The target is a DUF7673 domain-containing protein from Pseudomonadota. Its binding site is a mostly helical surface where nonpolar side chains lie among charged ones.

Target sequence: MTTVATDYDSARAALTRLIPIAMSDTGQSKRVADFLMAWWNGPDLGHFQIADIFGLDVAIANDITTVIGFLGQNDRGAVYIDSLGFAEEMQDIIALWRSPASRPGT

Starting minibinder, 76 residues: SDEYKNQIFATIKKFADSGGKMSPEEAAKQVQDIVLKAEKEGKLSKSFALIAKYFAKLIPEGFDPKIVKEILKAAQ

Predicted starting complex, target first:
């Protein structure tokens, strides 16, 4: 039995910190973007490898954990990034990471 | 160049240091206006412009401006 409970406000706050990281162009940014895109639409946008956590600062990894905890313990059904208010930002992240002309670094 | 980035950082710092005297809506508008002008002139990277516009949206929601500053510094 999981005793960790994550409420909506904590999950949304964690997401607000993750989004700008995913908009950056570093290796951590790629890992966070992978997480968000896998949550948003894994079949079309790819998957998040659990071991990629090892390349993240603890504060970033904790925010991902907070989101996952909320998603796994939320009994009102599936929650996606757009229902948390960030659909436009998600489109920007997808454009940044899934367009060859827009990809940061290489 | 760095002038538009410096203006954005200065605006965020002014808001963060204001002790509530600067309205969050005015701070958001100032950041958005700087980003729009800089984008028209091609003087911000795509990442920095996206992050700055995003935080302009969040300032009225009470997002911590110290976190904003750190993330923007990393995106420079």

All structures and binding effects described here are computational predictions, not experimental measurements.

Target residues I19, P20, M23 and F86 supply the nonpolar surface, with R12, E89 and D92 nearby. The binder meets it mainly through helix 3, with further contacts from a loop and helix 4. Each mutant is compared with its parent, the best design so far.

## Mutant 1: positions 47 and 54

Introduced into the binder, S to V at position 47 and Y to W at position 54 sharply lower predicted affinity. On the parent's helix 3, S47 and Y54 hydrogen-bond to the target backbone at M23 and T16, respectively. Valine lacks the hydroxyl, and tryptophan may be too bulky, but the mutant has no reliable binding geometry to inspect.

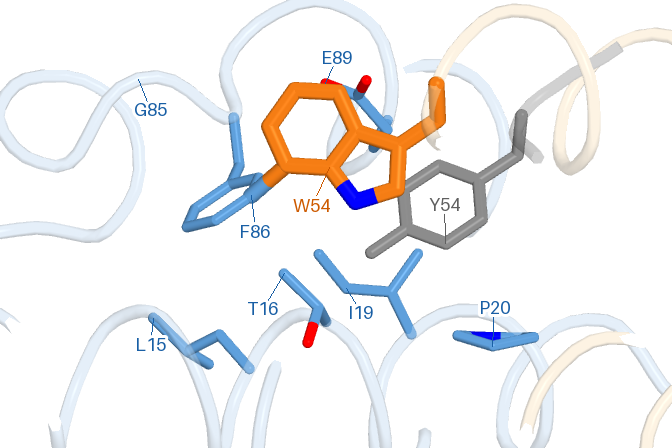
Y to W at position 54 near target T16, I19, P20 and F86, with the old side chain gray, the new one orange and target residues blue. The close-ups each come from a single predicted structure, whose polar contacts are dashed; the text follows the consensus of the predictions, so the two can differ.

## Mutant 2: positions 50 and 54

The mutant with L to E at position 50 and Y to S at position 54 is expected to bind far less tightly than the parent. No dependable complex emerges. Glutamate may be repelled by target D92, which the leucine touches, while serine cannot span the tyrosine's seat on target I19, P20, M23 and F86.

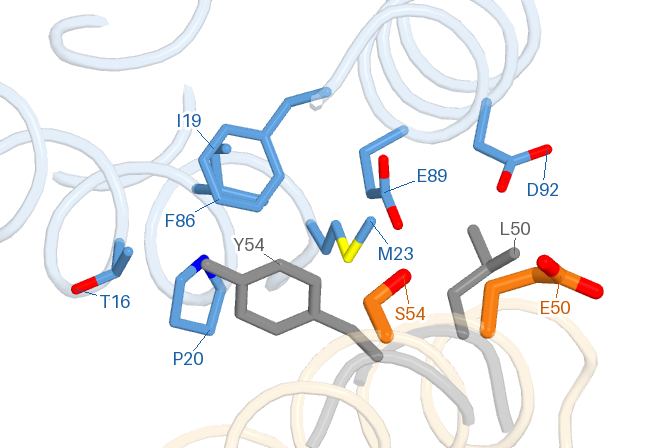
L to E at position 50 and Y to S at position 54, overlaid on the parent's pose near target M23, F86 and D92.

## Mutant 3: positions 57 and 63

With K to Y at position 57 and F to Y at position 63, predicted binding is much weaker. The parent's K57 forms a salt bridge with target E89, and its loop residue F63 rests against target T16. The swaps remove a charge and add a hydroxyl to the loop, but with the binder's placement uncertain, neither can be singled out.

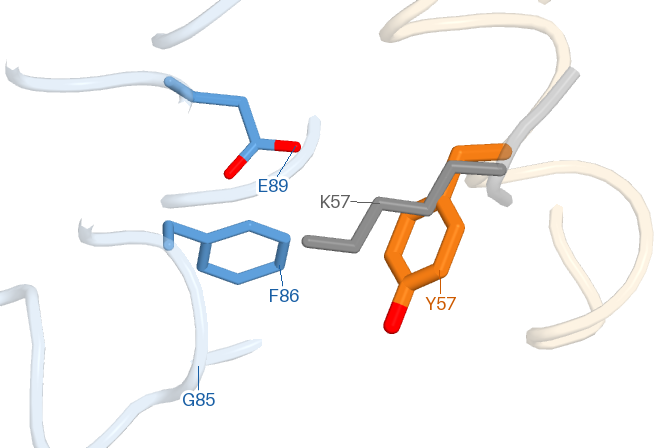
K to Y at position 57, overlaid on the parent's pose near target G85, F86 and E89.

## Mutant 4: positions 54 and 57

The computed effect of Y to S at position 54 and K to R at position 57 is greatly reduced target engagement. The model finds no convincing arrangement. Since arginine keeps the charge that complements target E89, loss of the tyrosine ring is the likelier cause.

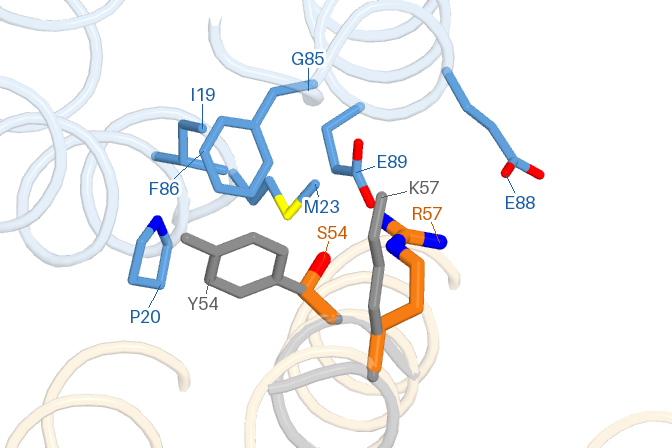
Y to S at position 54 and K to R at position 57, overlaid on the parent's pose near target P20, F86 and E89.

## Mutant 5: positions 57 and 71

Carrying K to I at position 57 and I to V at position 71, the binder is predicted to attach far less firmly. Its new contacts are unresolved. Isoleucine cannot form a salt bridge with target E89, and the shorter valine on helix 4 may fall short of target P20.

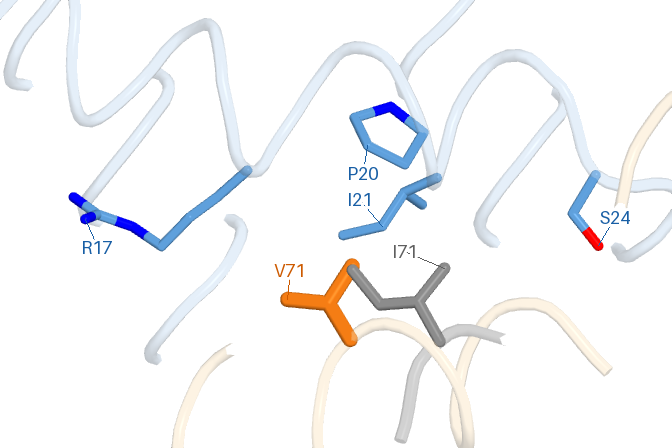
I to V at position 71, with target R17, P20, I21 and S24.

## Mutant 6: positions 61 and 71

Together, E to L at position 61 and I to F at position 71 leave predicted affinity about the same. Binder position 61 loses its salt bridge with target R12, while position 71 shifts from target P20 to R17. Either the bridge matters little or the new packing offsets its loss. Neither swap is kept.

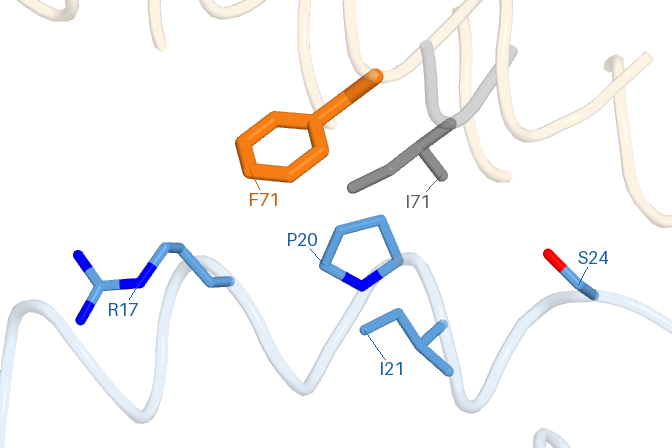
I to F at position 71, with target R17, P20, I21 and S24.

## Mutant 7: positions 51 and 58

The mutant with I to W at position 51 and L to H at position 58 is expected to bind less tightly. The parent's I51 lies against target P20, M23 and S24, and its L58 against target F86. Tryptophan may crowd the first patch and histidine may be too polar for the second, though no trustworthy pose confirms either idea.

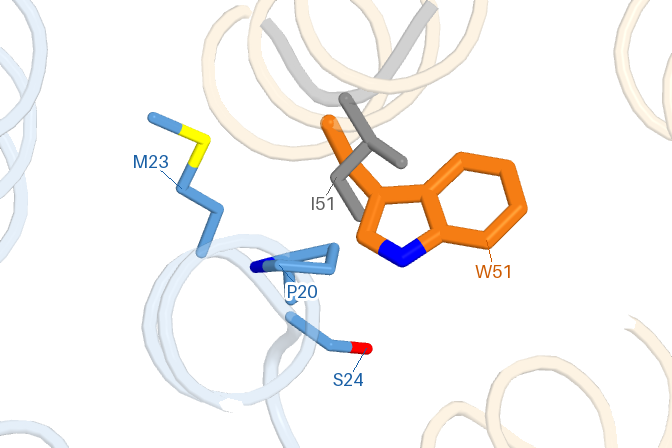
I to W at position 51, with target P20, M23 and S24.

## Mutant 8: positions 50 and 63

With L to R at position 50 and F to K at position 63, modelled binding is far weaker. The binder finds no clear seat. Arginine could in principle pair with target D92, but both swaps put charges where nonpolar side chains cover target M23 and T16, which may cost more than pairing returns.

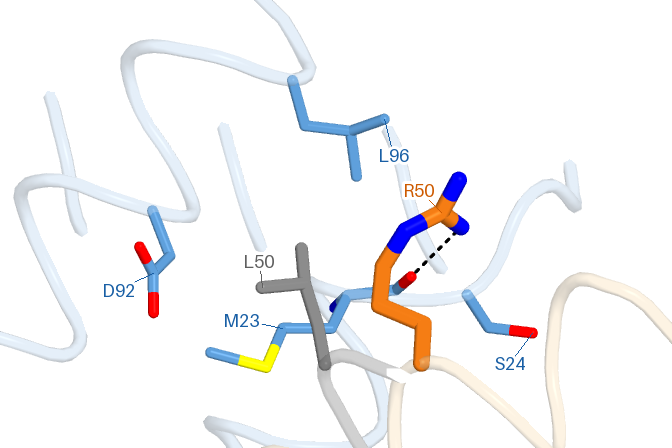
L to R at position 50, with target M23, S24, D92 and L96.

## Mutant 9: positions 50 and 51

Swapping L to D at position 50 and I to L at position 51 greatly reduces predicted engagement. The complex is poorly defined. Leucine preserves the nonpolar character of position 51, so suspicion falls on aspartate, which offers target M23 little packing and brings a like charge toward target D92.

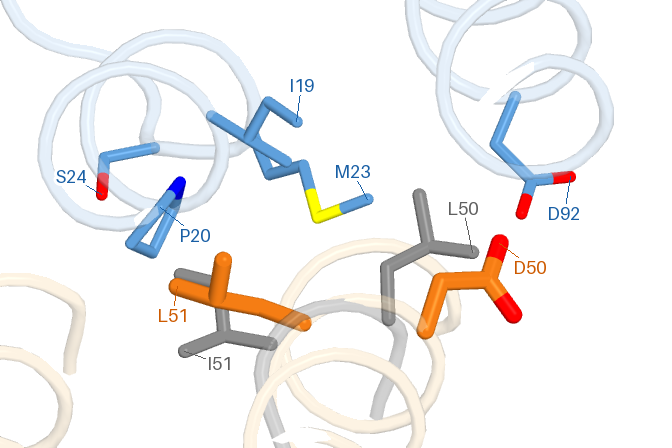
L to D at position 50 and I to L at position 51, overlaid on the parent's pose near target P20, M23 and D92.

## Mutant 10: positions 50 and 54

Carrying L to F at position 50 and Y to P at position 54, the binder is predicted to hold much less firmly. No reliable pose results. Proline removes the tyrosine's broad contact surface and probably distorts helix 3, so little can be inferred about the phenylalanine.

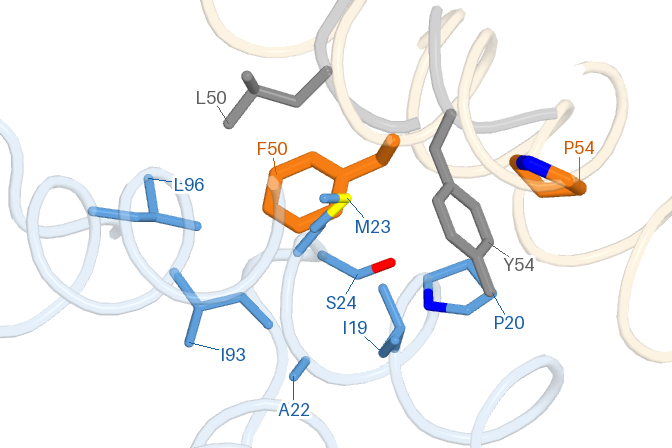
L to F at position 50 and Y to P at position 54, overlaid on the parent's pose near target P20, M23 and L96.

## Mutant 11: positions 54 and 73

Introducing Y to Q at position 54 and K to E at position 73 severely compromises predicted affinity. The mutant cannot be placed with confidence. The parent's K73, on helix 4, has no lasting target contact, which points to polar, flexible glutamine as a poor substitute for the ring.

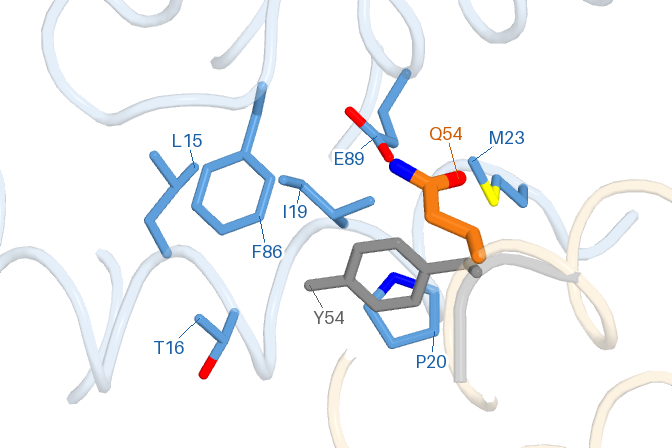
Y to Q at position 54, overlaid on the parent's pose near target T16, I19, P20 and F86.

## Mutant 12: positions 47 and 55

The mutant with S to H at position 47 and F to L at position 55 is expected to bind more tightly, and it becomes the parent. Histidine keeps serine's hydrogen bond to the target backbone at M23, adds one at S24, and lies against target S24, D25 and L96. Leucine gives up phenylalanine's contact with target P20. Histidine's longer reach is a plausible explanation, but the swaps are not tested separately.

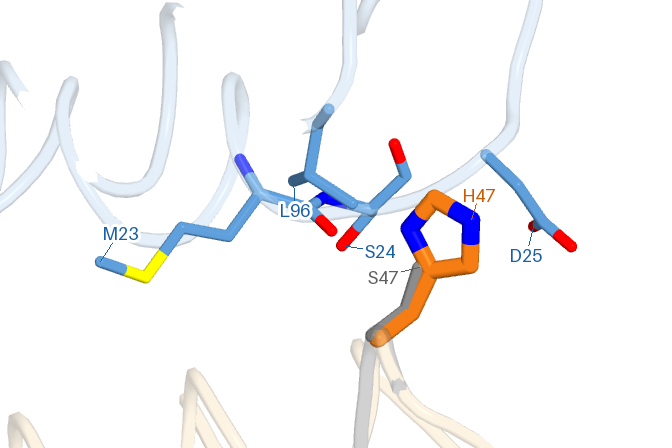
S to H at position 47, with target M23, S24, D25 and L96.

## Mutant 13: positions 60 and 71

With P to L at position 60 and I to L at position 71, predicted binding is far stronger, and both swaps carry forward. Binder position 71 moves from target P20 to R17. Binder I51 also leaves P20, while binder A75 settles against it and gains a backbone hydrogen bond to target S24.

Position 60 makes no steady target contact before or after. Replacing its proline may relax helix 3, or the new leucine at 71 may reseat helix 4; either could contribute.

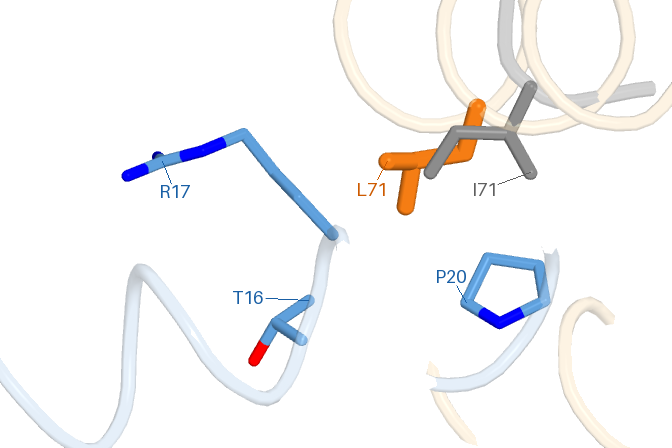
I to L at position 71, with target T16, R17 and P20.

## Mutant 14: positions 47 and 54

The computed effect of H to S at position 47 and Y to T at position 54 is a steep fall in engagement. No credible complex remains. Serine is too short to match histidine's contacts, which now extend to target W97, and threonine probably leaves much of the tyrosine's space unfilled.

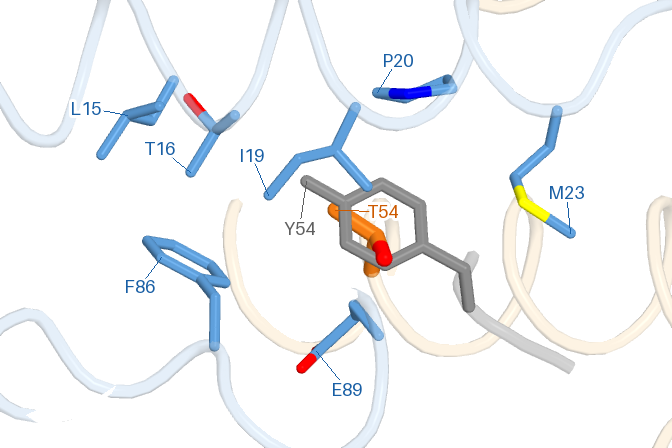
Y to T at position 54, with target T16, I19, P20 and M23.

## Mutant 15: positions 50 and 54

Carrying L to Y at position 50 and Y to L at position 54, the binder is predicted to attach less firmly. Binder Y50 retains the contacts with target M23, D92 and L96. Binder L54 still meets target I19, P20, F86 and E89, but loses M23 and the hydrogen bond to T16. Elsewhere, binder K57 gains target F86 and binder I51 loses target S24. Leucine appears to do only part of tyrosine's job.

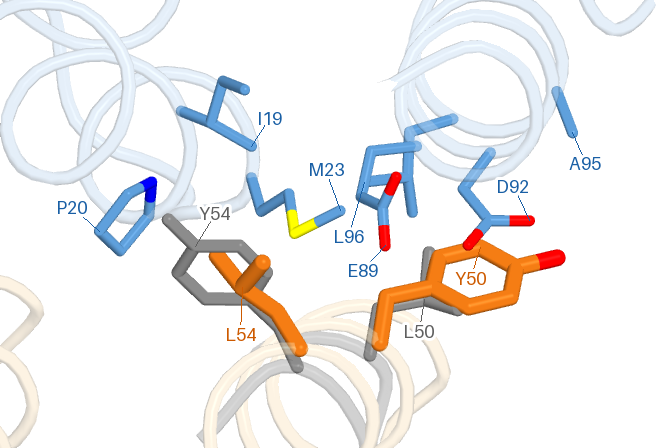
L to Y at position 50 and Y to L at position 54, with target I19, M23, D92 and L96.

## Mutant 16: positions 47 and 57

Introduced together, H to L at position 47 and K to G at position 57 give a much lower predicted affinity. The bound arrangement is uncertain. Leucine cannot make histidine's hydrogen bonds to the target backbone, while glycine removes the salt bridge with target E89 and may loosen helix 3.

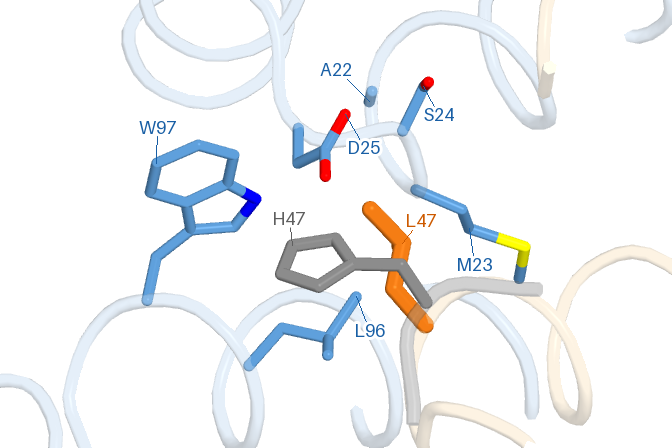
H to L at position 47, overlaid on the parent's pose near target M23, S24, D25 and W97.

## Mutant 17: positions 57 and 63

The mutant with K to S at position 57 and F to V at position 63 is expected to bind about as well as the parent, which is retained. Serine only grazes target E89, valine loses the contact with target T16, and binder Y54 parts from target F86. The salt bridge with E89 thus seems dispensable here, unless valine compensates.

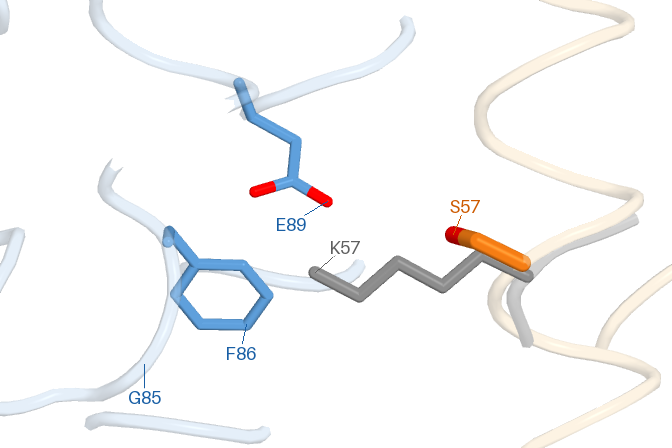
K to S at position 57, with target G85, F86 and E89.

## Mutant 18: positions 9 and 63

With F to I at position 9 and F to V at position 63, predicted binding is stronger, and this mutant becomes the parent. Binder position 9, on helix 1, has no persistent target contact in either form, and position 63 again gives up target T16. The contacts do not explain the gain.

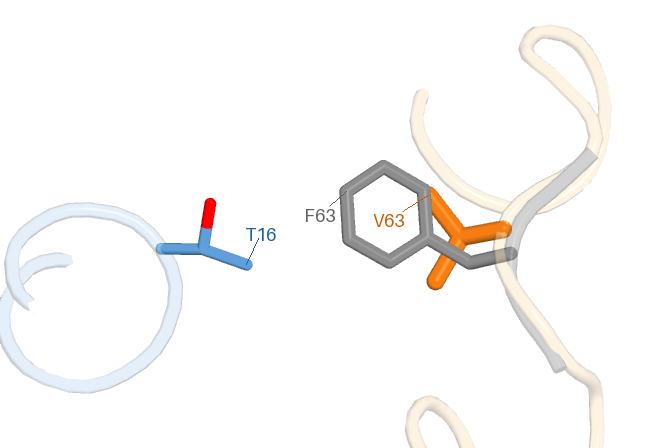
F to V at position 63, with target T16.

## Mutant 19: positions 47 and 57

Swapping H to S at position 47 and K to R at position 57 leaves computed engagement comparable, so the parent stands. Of histidine's contacts, serine keeps only the hydrogen bond to the backbone of target M23. Arginine preserves the salt bridge with target E89, touches F86 and bonds to the backbone of G85, though it approaches the target's like-charged R12. Gains at one position may balance losses at the other.

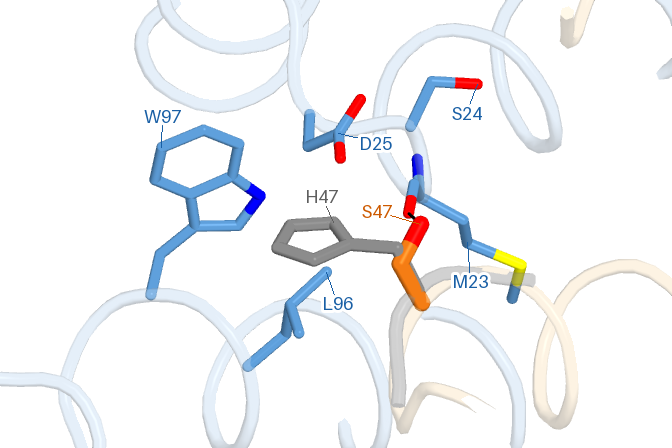
H to S at position 47, with target M23, S24, D25, L96 and W97.

## What the predictions favor

The best design is mutant 18, predicted to bind far better than the start. It carries F to I at position 9, S to H at 47, F to L at 55, P to L at 60, F to V at 63 and I to L at 71.

Final sequence: SDEYKNQIIATIKKFADSGGKMSPEEAAKQVQDIVLKAEKEGKLSKHFALIAKYLAKLILEGVDPKIVKELLKAAQ

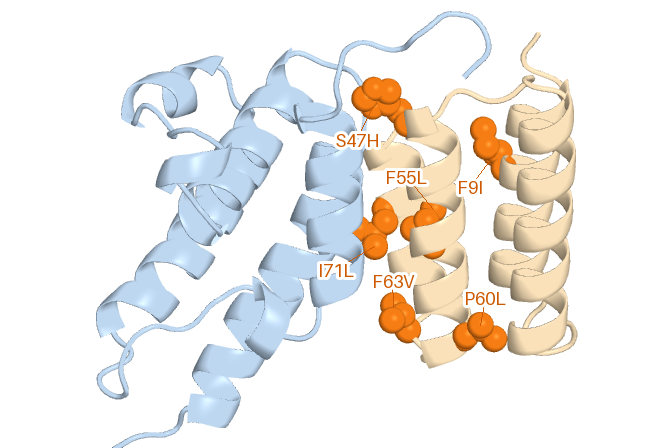
The whole final complex, with the target pale blue, the binder pale orange and side chains that differ from the start as orange spheres.

The predictions favor a binder that covers target I19, P20 and M23 with nonpolar side chains and hydrogen-bonds to the neighboring backbone. Because every mutant pairs two swaps, preferences at single positions remain inferences.

On binder helix 3, tyrosine at 54 supplies both packing and a hydrogen bond, and every mutant replacing it fares worse. Leucine at 50 and isoleucine at 51 suit target M23. Position 47 favors a hydrogen-bonding side chain, with histidine reaching furthest and serine adequate alongside arginine at 57. Lysine or arginine at 57 complements target E89, although serine is tolerated there alongside valine at 63. On binder helix 4, L71 meets target R17 and P20, and the small A75 sits against target P20 and S24. The largest predicted gain comes with leucines at 60 and 71 together, while phenylalanines at 55 and 63 appear unnecessary.

The changes to avoid, on these predictions, are replacing binder Y54, placing either charge at position 50, and putting proline or glycine in the binding face of helix 3.